The target is a LuxR C-terminal-related transcriptional regulator from Streptomyces.

Target sequence: MTTPAALTPRQRQVLVLAANGHGDTSIGHAIGISRATVRRHLQGAFGVLGVRDRTQAVAVALRLGEVALGDVRVPVTSPLGPQQTREGPSVAA

Starting minibinder: SAEREDLREIMRIIRLLIRQAERRIRELEKRGRDDDDVRDAIRDLRKWLKNLLKHLEHLDREERRRRRRQ

Structure prediction before any mutation:
Amino acid sequence: MTTPAALTPRQRQVLVLAANGHGDTSIGHAIGISRATVRRHLQGAFGVLGVRDRTQAVAVALRLGEVALGDVRVPVTSPLGPQQTREGPSVAA
Amino acid sequence: SAEREDLREIMRIIRLLIRQAERRIRELEKRGRDDDDVRDAIRDLRKWLKNLLKHLEHLDREERRRRRRQ
């Protein structure tokens, strides 16, 4: 039939951001969904991975190769964070 | 002892996440805390770090228990 249960693209996306230390509000902001929807995706991911919490989910997902830290090294600058048009990076030259 | 190996691998991953979170906090602190987004990011990272440390301690205790049982 289908392969064993695997994370949906959205569940993977949310877990990757969680692995980088983002909270639910920040995750929702980064991908344009509500905090409640982020929580629903996490709960679904817990079921898929057979775990009980976010820390276990992230660790297990990384161990299984469902998520890689390098794939989602979300920059410190979220869509709402400081943009690189500020004084720092544009000072050169 | 496949179960203990699996536990050790999870612990290794958590230690890596801890180091990553600590590096990110240091980088954010260099930018200053007068930006609401930076302040919120540090708060989220510190909460994440606390949870990672709590789970690492739990897993360490579990690994030792499994070692005693054979």

All structures and changes in binding described here are computed predictions, not measurements.

## Mutant 1: p.Glu9Tyr

Glu9, in the binder's first helix, rests against target Arg63. After p.Glu9Tyr, the predicted affinity is far lower, and the parent sequence is retained. The tyrosine finds no lasting contact, the binder shifts, and its Arg24 loses hydrogen bonds to target Asn20. A negative charge probably suits the neighbourhood of Arg63 better than a bulky ring.

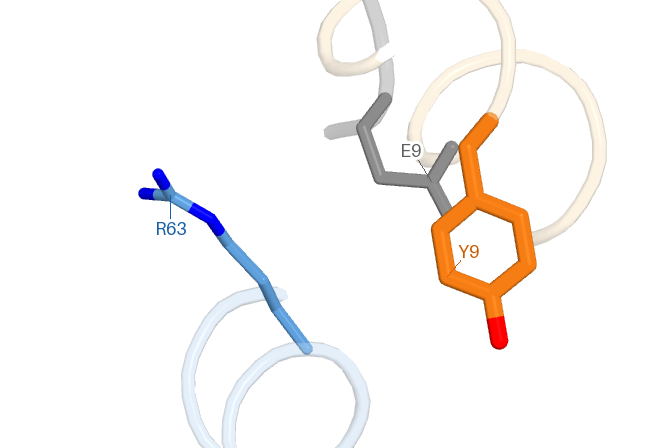
The p.Glu9Tyr swap beside target Arg63, with the old side chain gray, the new one orange and target residues blue. The close-ups each come from a single predicted structure, whose polar contacts are dashed; the text follows the consensus of the predictions, so the two can differ.

## Mutant 2: p.Trp48Asn

Trp48, in the binder's second helix, spans target Ala19, Gly21, Arg54, Thr55 and Val58. Given p.Trp48Asn, the model expects greatly diminished binding, and the swap is dropped. The mutant cannot be placed reliably, presumably because a small amide cannot cover the surface that the indole ring buries.

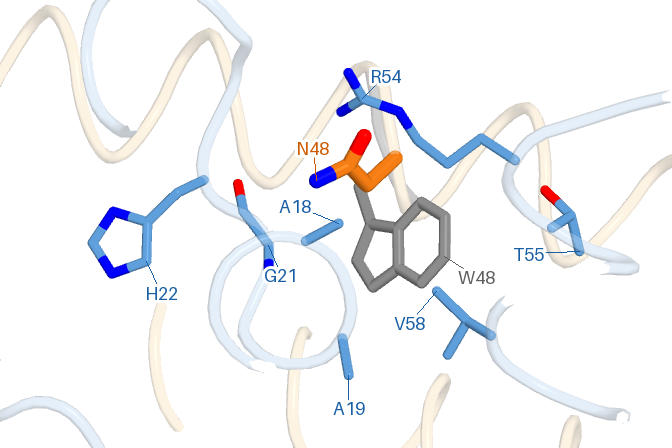
The p.Trp48Asn swap, laid onto the parent pose, near target Ala19, Gly21, Arg54, Thr55 and Val58.

## Mutant 3: p.Leu16His

Leu16, in the binder's first helix, lies against target Leu69. The predicted affinity of the p.Leu16His variant comes out behind that of the parent sequence, so leucine stays. Histidine only grazes Leu69, and binder Arg24 loosens its hold on target Asn20. A polar ring seems a poor partner for this aliphatic spot.

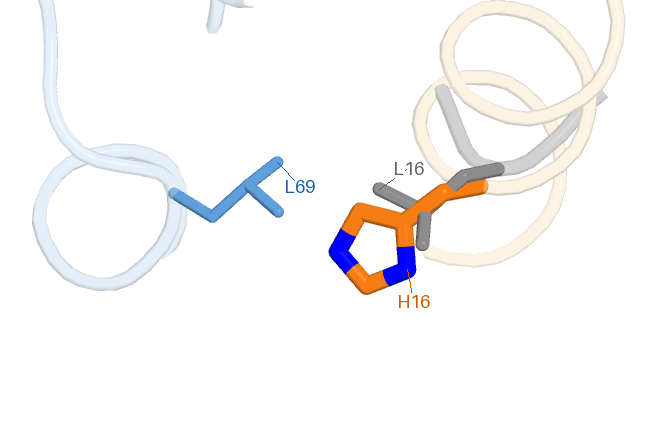
The p.Leu16His swap beside target Leu69.

## Mutant 4: p.Asp6Tyr

Asp6, early in the binder's first helix, forms a salt bridge with target Arg63. Modelling p.Asp6Tyr suggests better binding, and this mutant becomes the parent sequence. Tyrosine lies against Arg63, although binder Leu16 eases away from target Leu69. An aromatic face against arginine may be worth more here than an exposed ion pair.

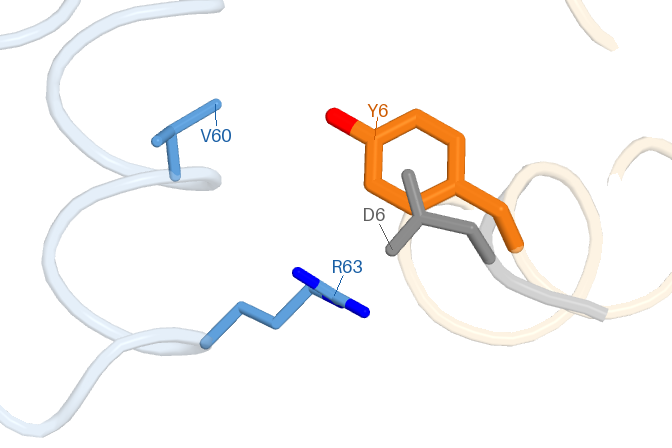
The p.Asp6Tyr swap near target Val60 and Arg63.

## Mutant 5: p.Ile10Leu

Ile10, in the binder's first helix, contacts target Ala59 and Arg63. The computed effect of p.Ile10Leu on binding is roughly neutral, and isoleucine is kept. Leucine reaches the same partners, suggesting that either isomer fits. Binder His55 loses a hydrogen bond to target Asp53 at no evident cost.

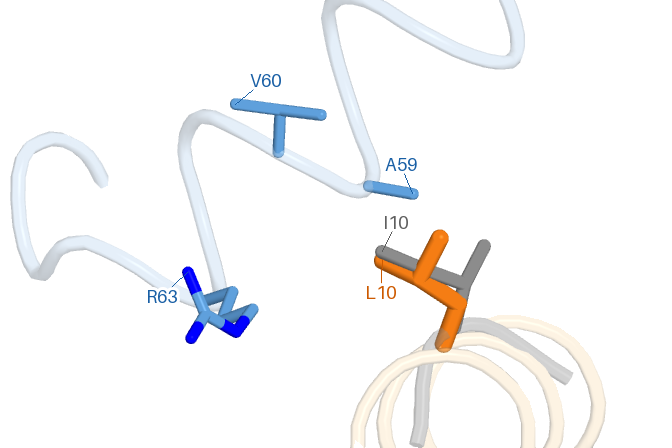
The p.Ile10Leu swap near target Ala59, Val60 and Arg63.

## Mutant 6: p.Gly32Asp

Gly32, in the loop between the binder's helices, has no lasting target contact. In predicted binding, p.Gly32Asp about matches the parent sequence and is not adopted. Aspartate also stays clear of the target, which probably explains the tolerance.

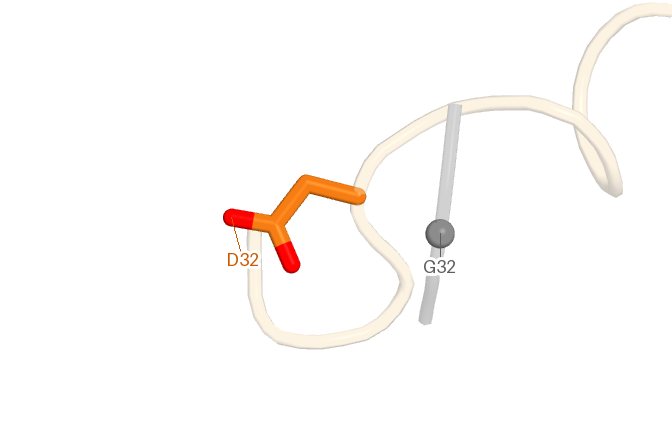
The p.Gly32Asp swap, with no target residue close enough to draw.

## Mutant 7: p.Asp37Asn

Asp37, early in the binder's second helix, brushes target Thr77. After p.Asp37Asn, the predicted affinity is about the same, so aspartate remains. Asparagine settles against target Pro79, but neither this contact nor the lost charge appears to matter much.

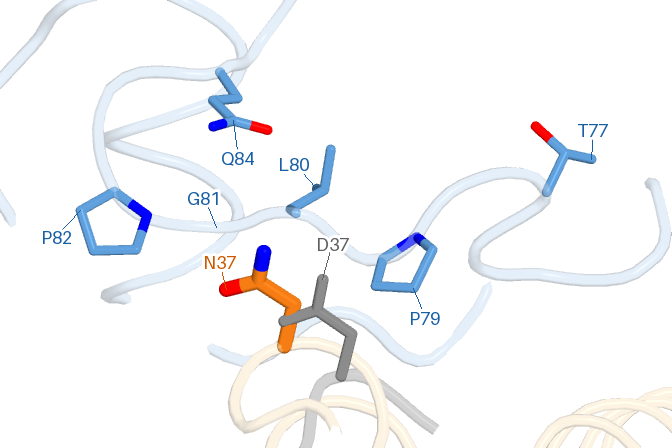
The p.Asp37Asn swap near target Thr77, Pro79 and Leu80.

## Mutant 8: p.Leu17Gln

Leu17, in the binder's first helix, sits against target Leu62. Given p.Leu17Gln, the model expects sharply diminished binding, and the parent sequence stands. No dependable binding arrangement emerges. Burying an amide among hydrophobic side chains, without hydrogen-bond partners, is the likely penalty.

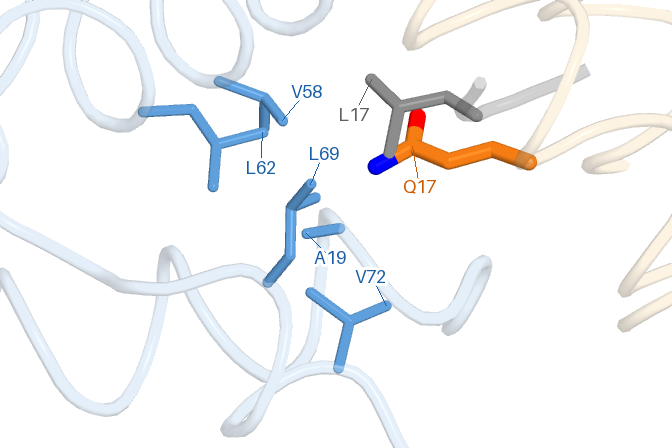
The p.Leu17Gln swap, laid onto the parent pose, near target Val58, Leu62 and Leu69.

## Mutant 9: p.Leu28Asn

Leu28, late in the binder's first helix, contacts target Val76. The predicted affinity of the p.Leu28Asn variant falls far behind that of the parent sequence, and the swap is discarded. The mutant's position on the target is uncertain. Asparagine removes a hydrophobic contact and favors helices less than leucine, so the binder's own fold may also suffer.

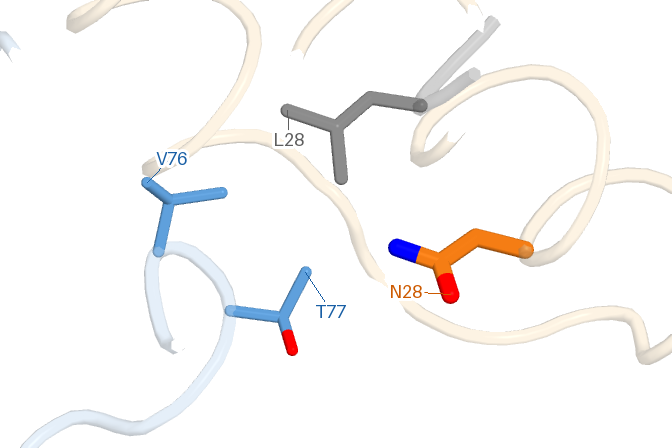
The p.Leu28Asn swap, laid onto the parent pose, near target Val76 and Thr77.

## Mutant 10: p.Leu45Gln

Leu45, in the binder's second helix, only skims target Asn20 and Gly21. Modelling p.Leu45Gln suggests better binding, and the swap is carried forward. Glutamine hydrogen-bonds to the backbone of Asn20 and rests on Gly21, plausibly satisfying a polar group that leucine cannot. Elsewhere, binder Leu17 gains contact with target Val58, while binder Glu9 releases target Arg63.

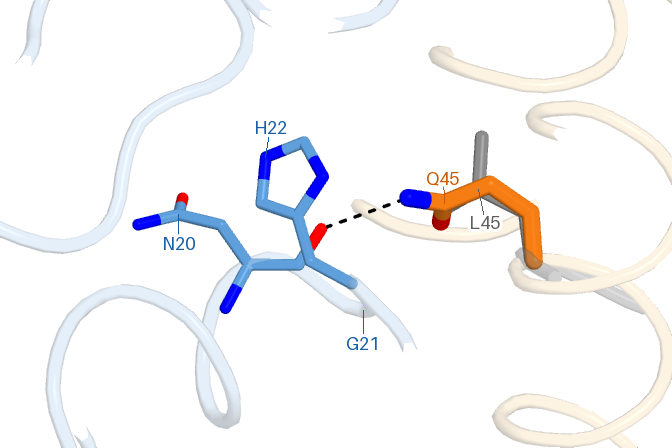
The p.Leu45Gln swap near target Asn20, Gly21 and His22.

## Mutant 11: p.Arg31Gln

Arg31, at the end of the binder's first helix, lies against target Thr77 and hydrogen-bonds to its backbone. The computed effect of p.Arg31Gln is essentially neutral, and arginine stays. Glutamine preserves the hydrogen bond without the packing, so arginine's length and charge seem dispensable.

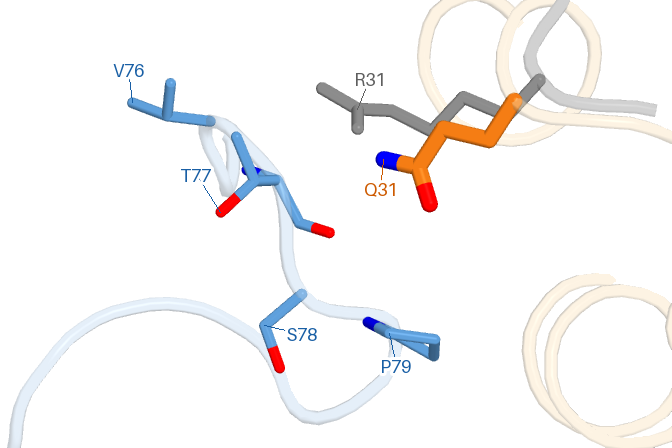
The p.Arg31Gln swap near target Val76, Thr77 and Ser78.

## Mutant 12: p.Leu16Met

Binder Leu16 now makes only light contact with target Leu69. In predicted binding, p.Leu16Met is about level with the parent sequence and is not retained. Methionine brushes target Leu62, Leu69 and Val72, while binder Arg24 loses contact with target Val76. The flexible, nonpolar chain appears acceptable without fitting more snugly.

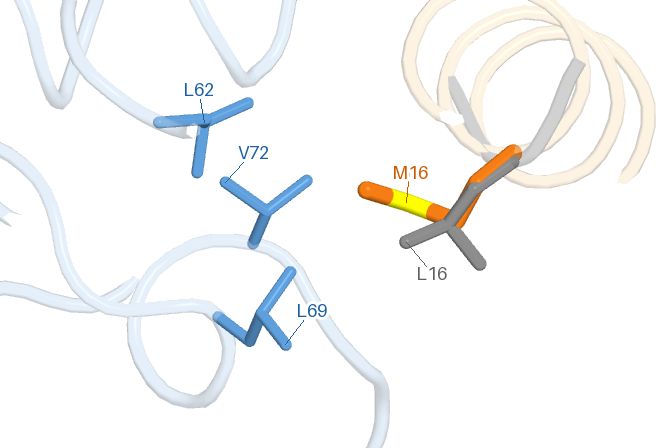
The p.Leu16Met swap near target Leu62, Leu69 and Val72.

## Mutant 13: p.Leu16Ile

The same leucine, still grazing target Leu69, is next exchanged for its isomer. After p.Leu16Ile, the predicted affinity is about the same, and leucine remains. Isoleucine meets Leu69 more firmly. Together with the histidine and methionine mutants, this suggests that nonpolar character matters more here than exact shape.

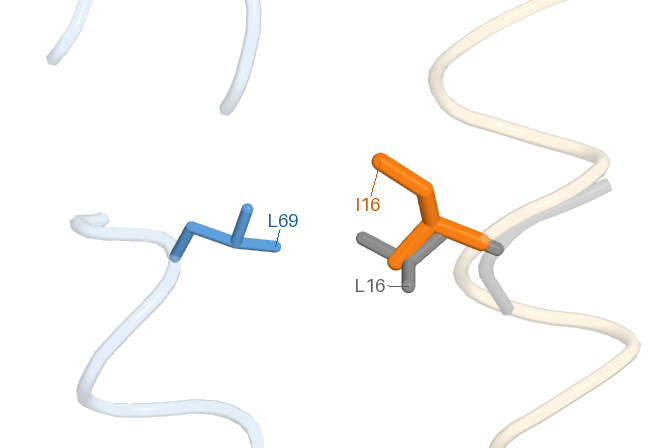
The p.Leu16Ile swap beside target Leu69.

## Mutant 14: p.Gln20Lys, p.Glu27Ile and p.His55Tyr

In the binder's first helix, Gln20 contacts target Val72 and Val74, and Glu27 brushes Val74. In its second, His55 rests on target Thr55. Given p.Gln20Lys, p.Glu27Ile and p.His55Tyr together, the model expects improved binding, and all three enter the parent sequence.

Lys20 keeps both valine contacts and adds a hydrogen bond to the Val72 backbone. Ile27 lightly meets target Val74 and Pro75, while Tyr55 covers target Thr55 and Gln56. Binder Leu17 and Arg24 lose contact with target Val58 and Val76, respectively. The added bond and broader ring coverage could both help, but no swap can be credited individually.

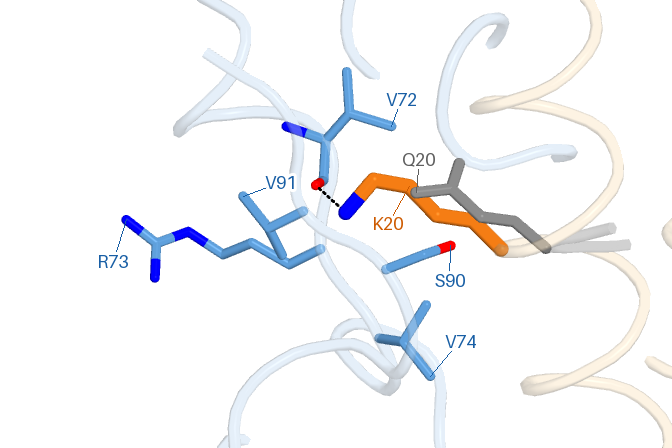
The p.Gln20Lys swap near target Val72, Arg73 and Val74.

## Mutant 15: p.Ile10Leu, p.Ile14Thr and p.Arg23Met

Along the binder's first helix, Ile10 contacts target Ala59, Val60 and Arg63, and Ile14 contacts Ala59. Binder Arg23 lies against target Val74 and hydrogen-bonds to the backbone of target Glu87. The predicted affinity of the variant with p.Ile10Leu, p.Ile14Thr and p.Arg23Met comes out about even with the parent sequence, and none is kept.

Leu10 retains its partners, Thr14 only grazes Ala59, and Met23 keeps Val74 without the hydrogen bond. Binder Leu17 regains target Val58, so small losses and gains may cancel.

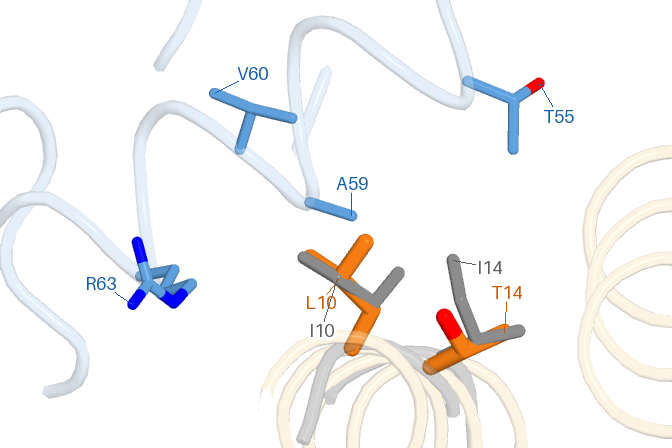
The p.Ile10Leu and p.Ile14Thr swaps near target Ala59, Val60 and Arg63.

## Mutant 16: p.Leu17Ala, p.Leu28Ala and p.Tyr55His

Binder Leu17 contacts target Leu62, binder Leu28 now has no lasting target partner, and binder Tyr55 covers target Thr55 and Gln56. Modelling p.Leu17Ala, p.Leu28Ala and p.Tyr55His together suggests much poorer binding, and the set is dropped. The complex cannot be modelled with confidence. Shortening both leucines may weaken the interface and the binder's fold, in keeping with their earlier sensitivity, but the three effects cannot be separated.

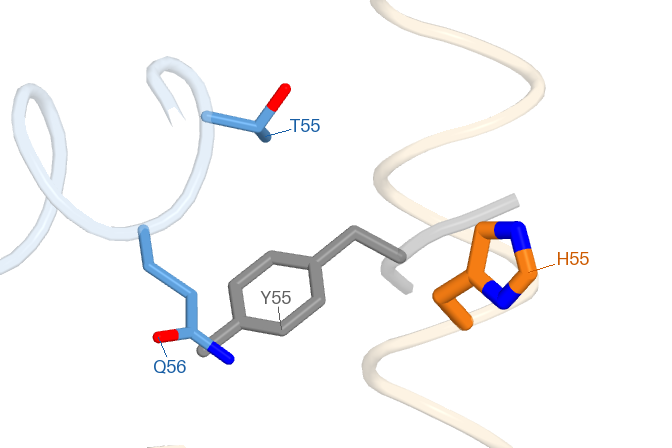
The p.Tyr55His swap, laid onto the parent pose, near target Thr55 and Gln56.

## Mutant 17: p.Asp36Ser

Asp36, near the start of the binder's second helix, makes no lasting target contact. The computed effect of p.Asp36Ser on binding is strongly detrimental, so aspartate is retained. Serine also stays off the target, yet the binder adopts a different pose. The contacts do not explain this result.

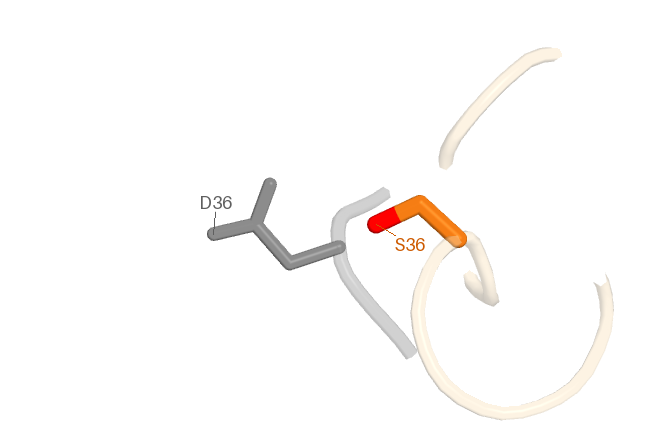
The p.Asp36Ser swap, with the old binder laid onto the new pose and no target residue close enough to draw.

## Mutant 18: p.Gly32Asp

Gly32, in the binder's loop, still has no persistent target partner. In predicted binding, p.Gly32Asp about matches the current parent sequence, which is left unchanged. Aspartate again makes no lasting contact, and a new one between binder Ile27 and target Thr77 brings no evident benefit.

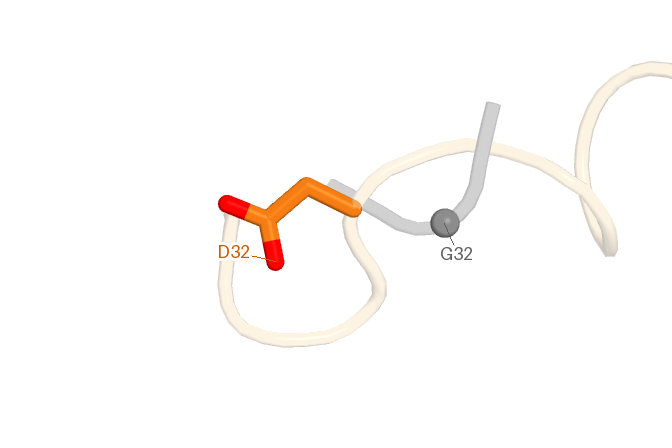
The p.Gly32Asp swap, with no target residue near enough to show.

## What the predictions favor

The best design is mutant 14, which carries p.Asp6Tyr, p.Gln20Lys, p.Glu27Ile, p.Leu45Gln and p.His55Tyr. Its interface is modelled with confidence, and it is predicted to bind far better than the starting minibinder.

Final sequence: SAEREYLREIMRIIRLLIRKAERRIRILEKRGRDDDDVRDAIRDQRKWLKNLLKYLEHLDREERRRRRRQ

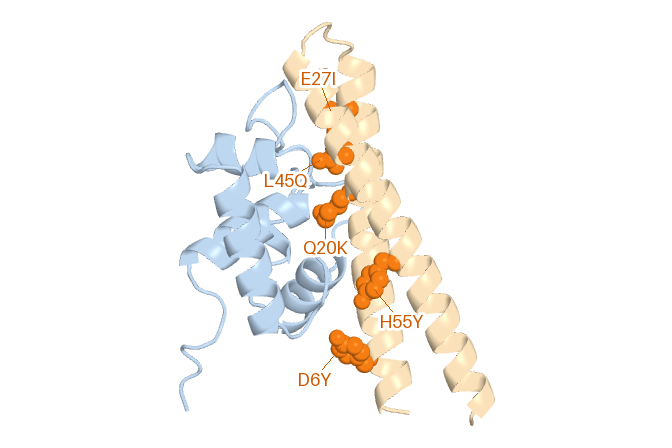
The final complex, with the target pale blue, the binder pale orange and side chains that differ from the start as orange spheres.

The predictions favor hydrophobic coverage of the target helix running from Arg54 to Arg63. Binder Trp48 supplies a broad ring, while binder Ile10, Ile13, Ile14 and Leu17 supply aliphatic contacts around target Ala59 and Leu62. Binder position 16 accepts leucine, isoleucine or methionine beside target Leu69. Target Arg63 is best served, among the variants tried, by tyrosine at binder position 6 and glutamate at 9, which forms a salt bridge in the final model.

Around this core, the models favor polar side chains that reach the target backbone: binder Gln45 to target Asn20, binder Asp44 to target Gly23, and binder Arg24, which also bonds to Asn20, to target Arg73. Binder Lys20, Ile27 and Tyr55 are supported only as a set.

The swaps to avoid are polar replacements at binder positions 16, 17, 28 and 48, tyrosine at 9, and serine at 36, where distance from the target does not make a change harmless in the model.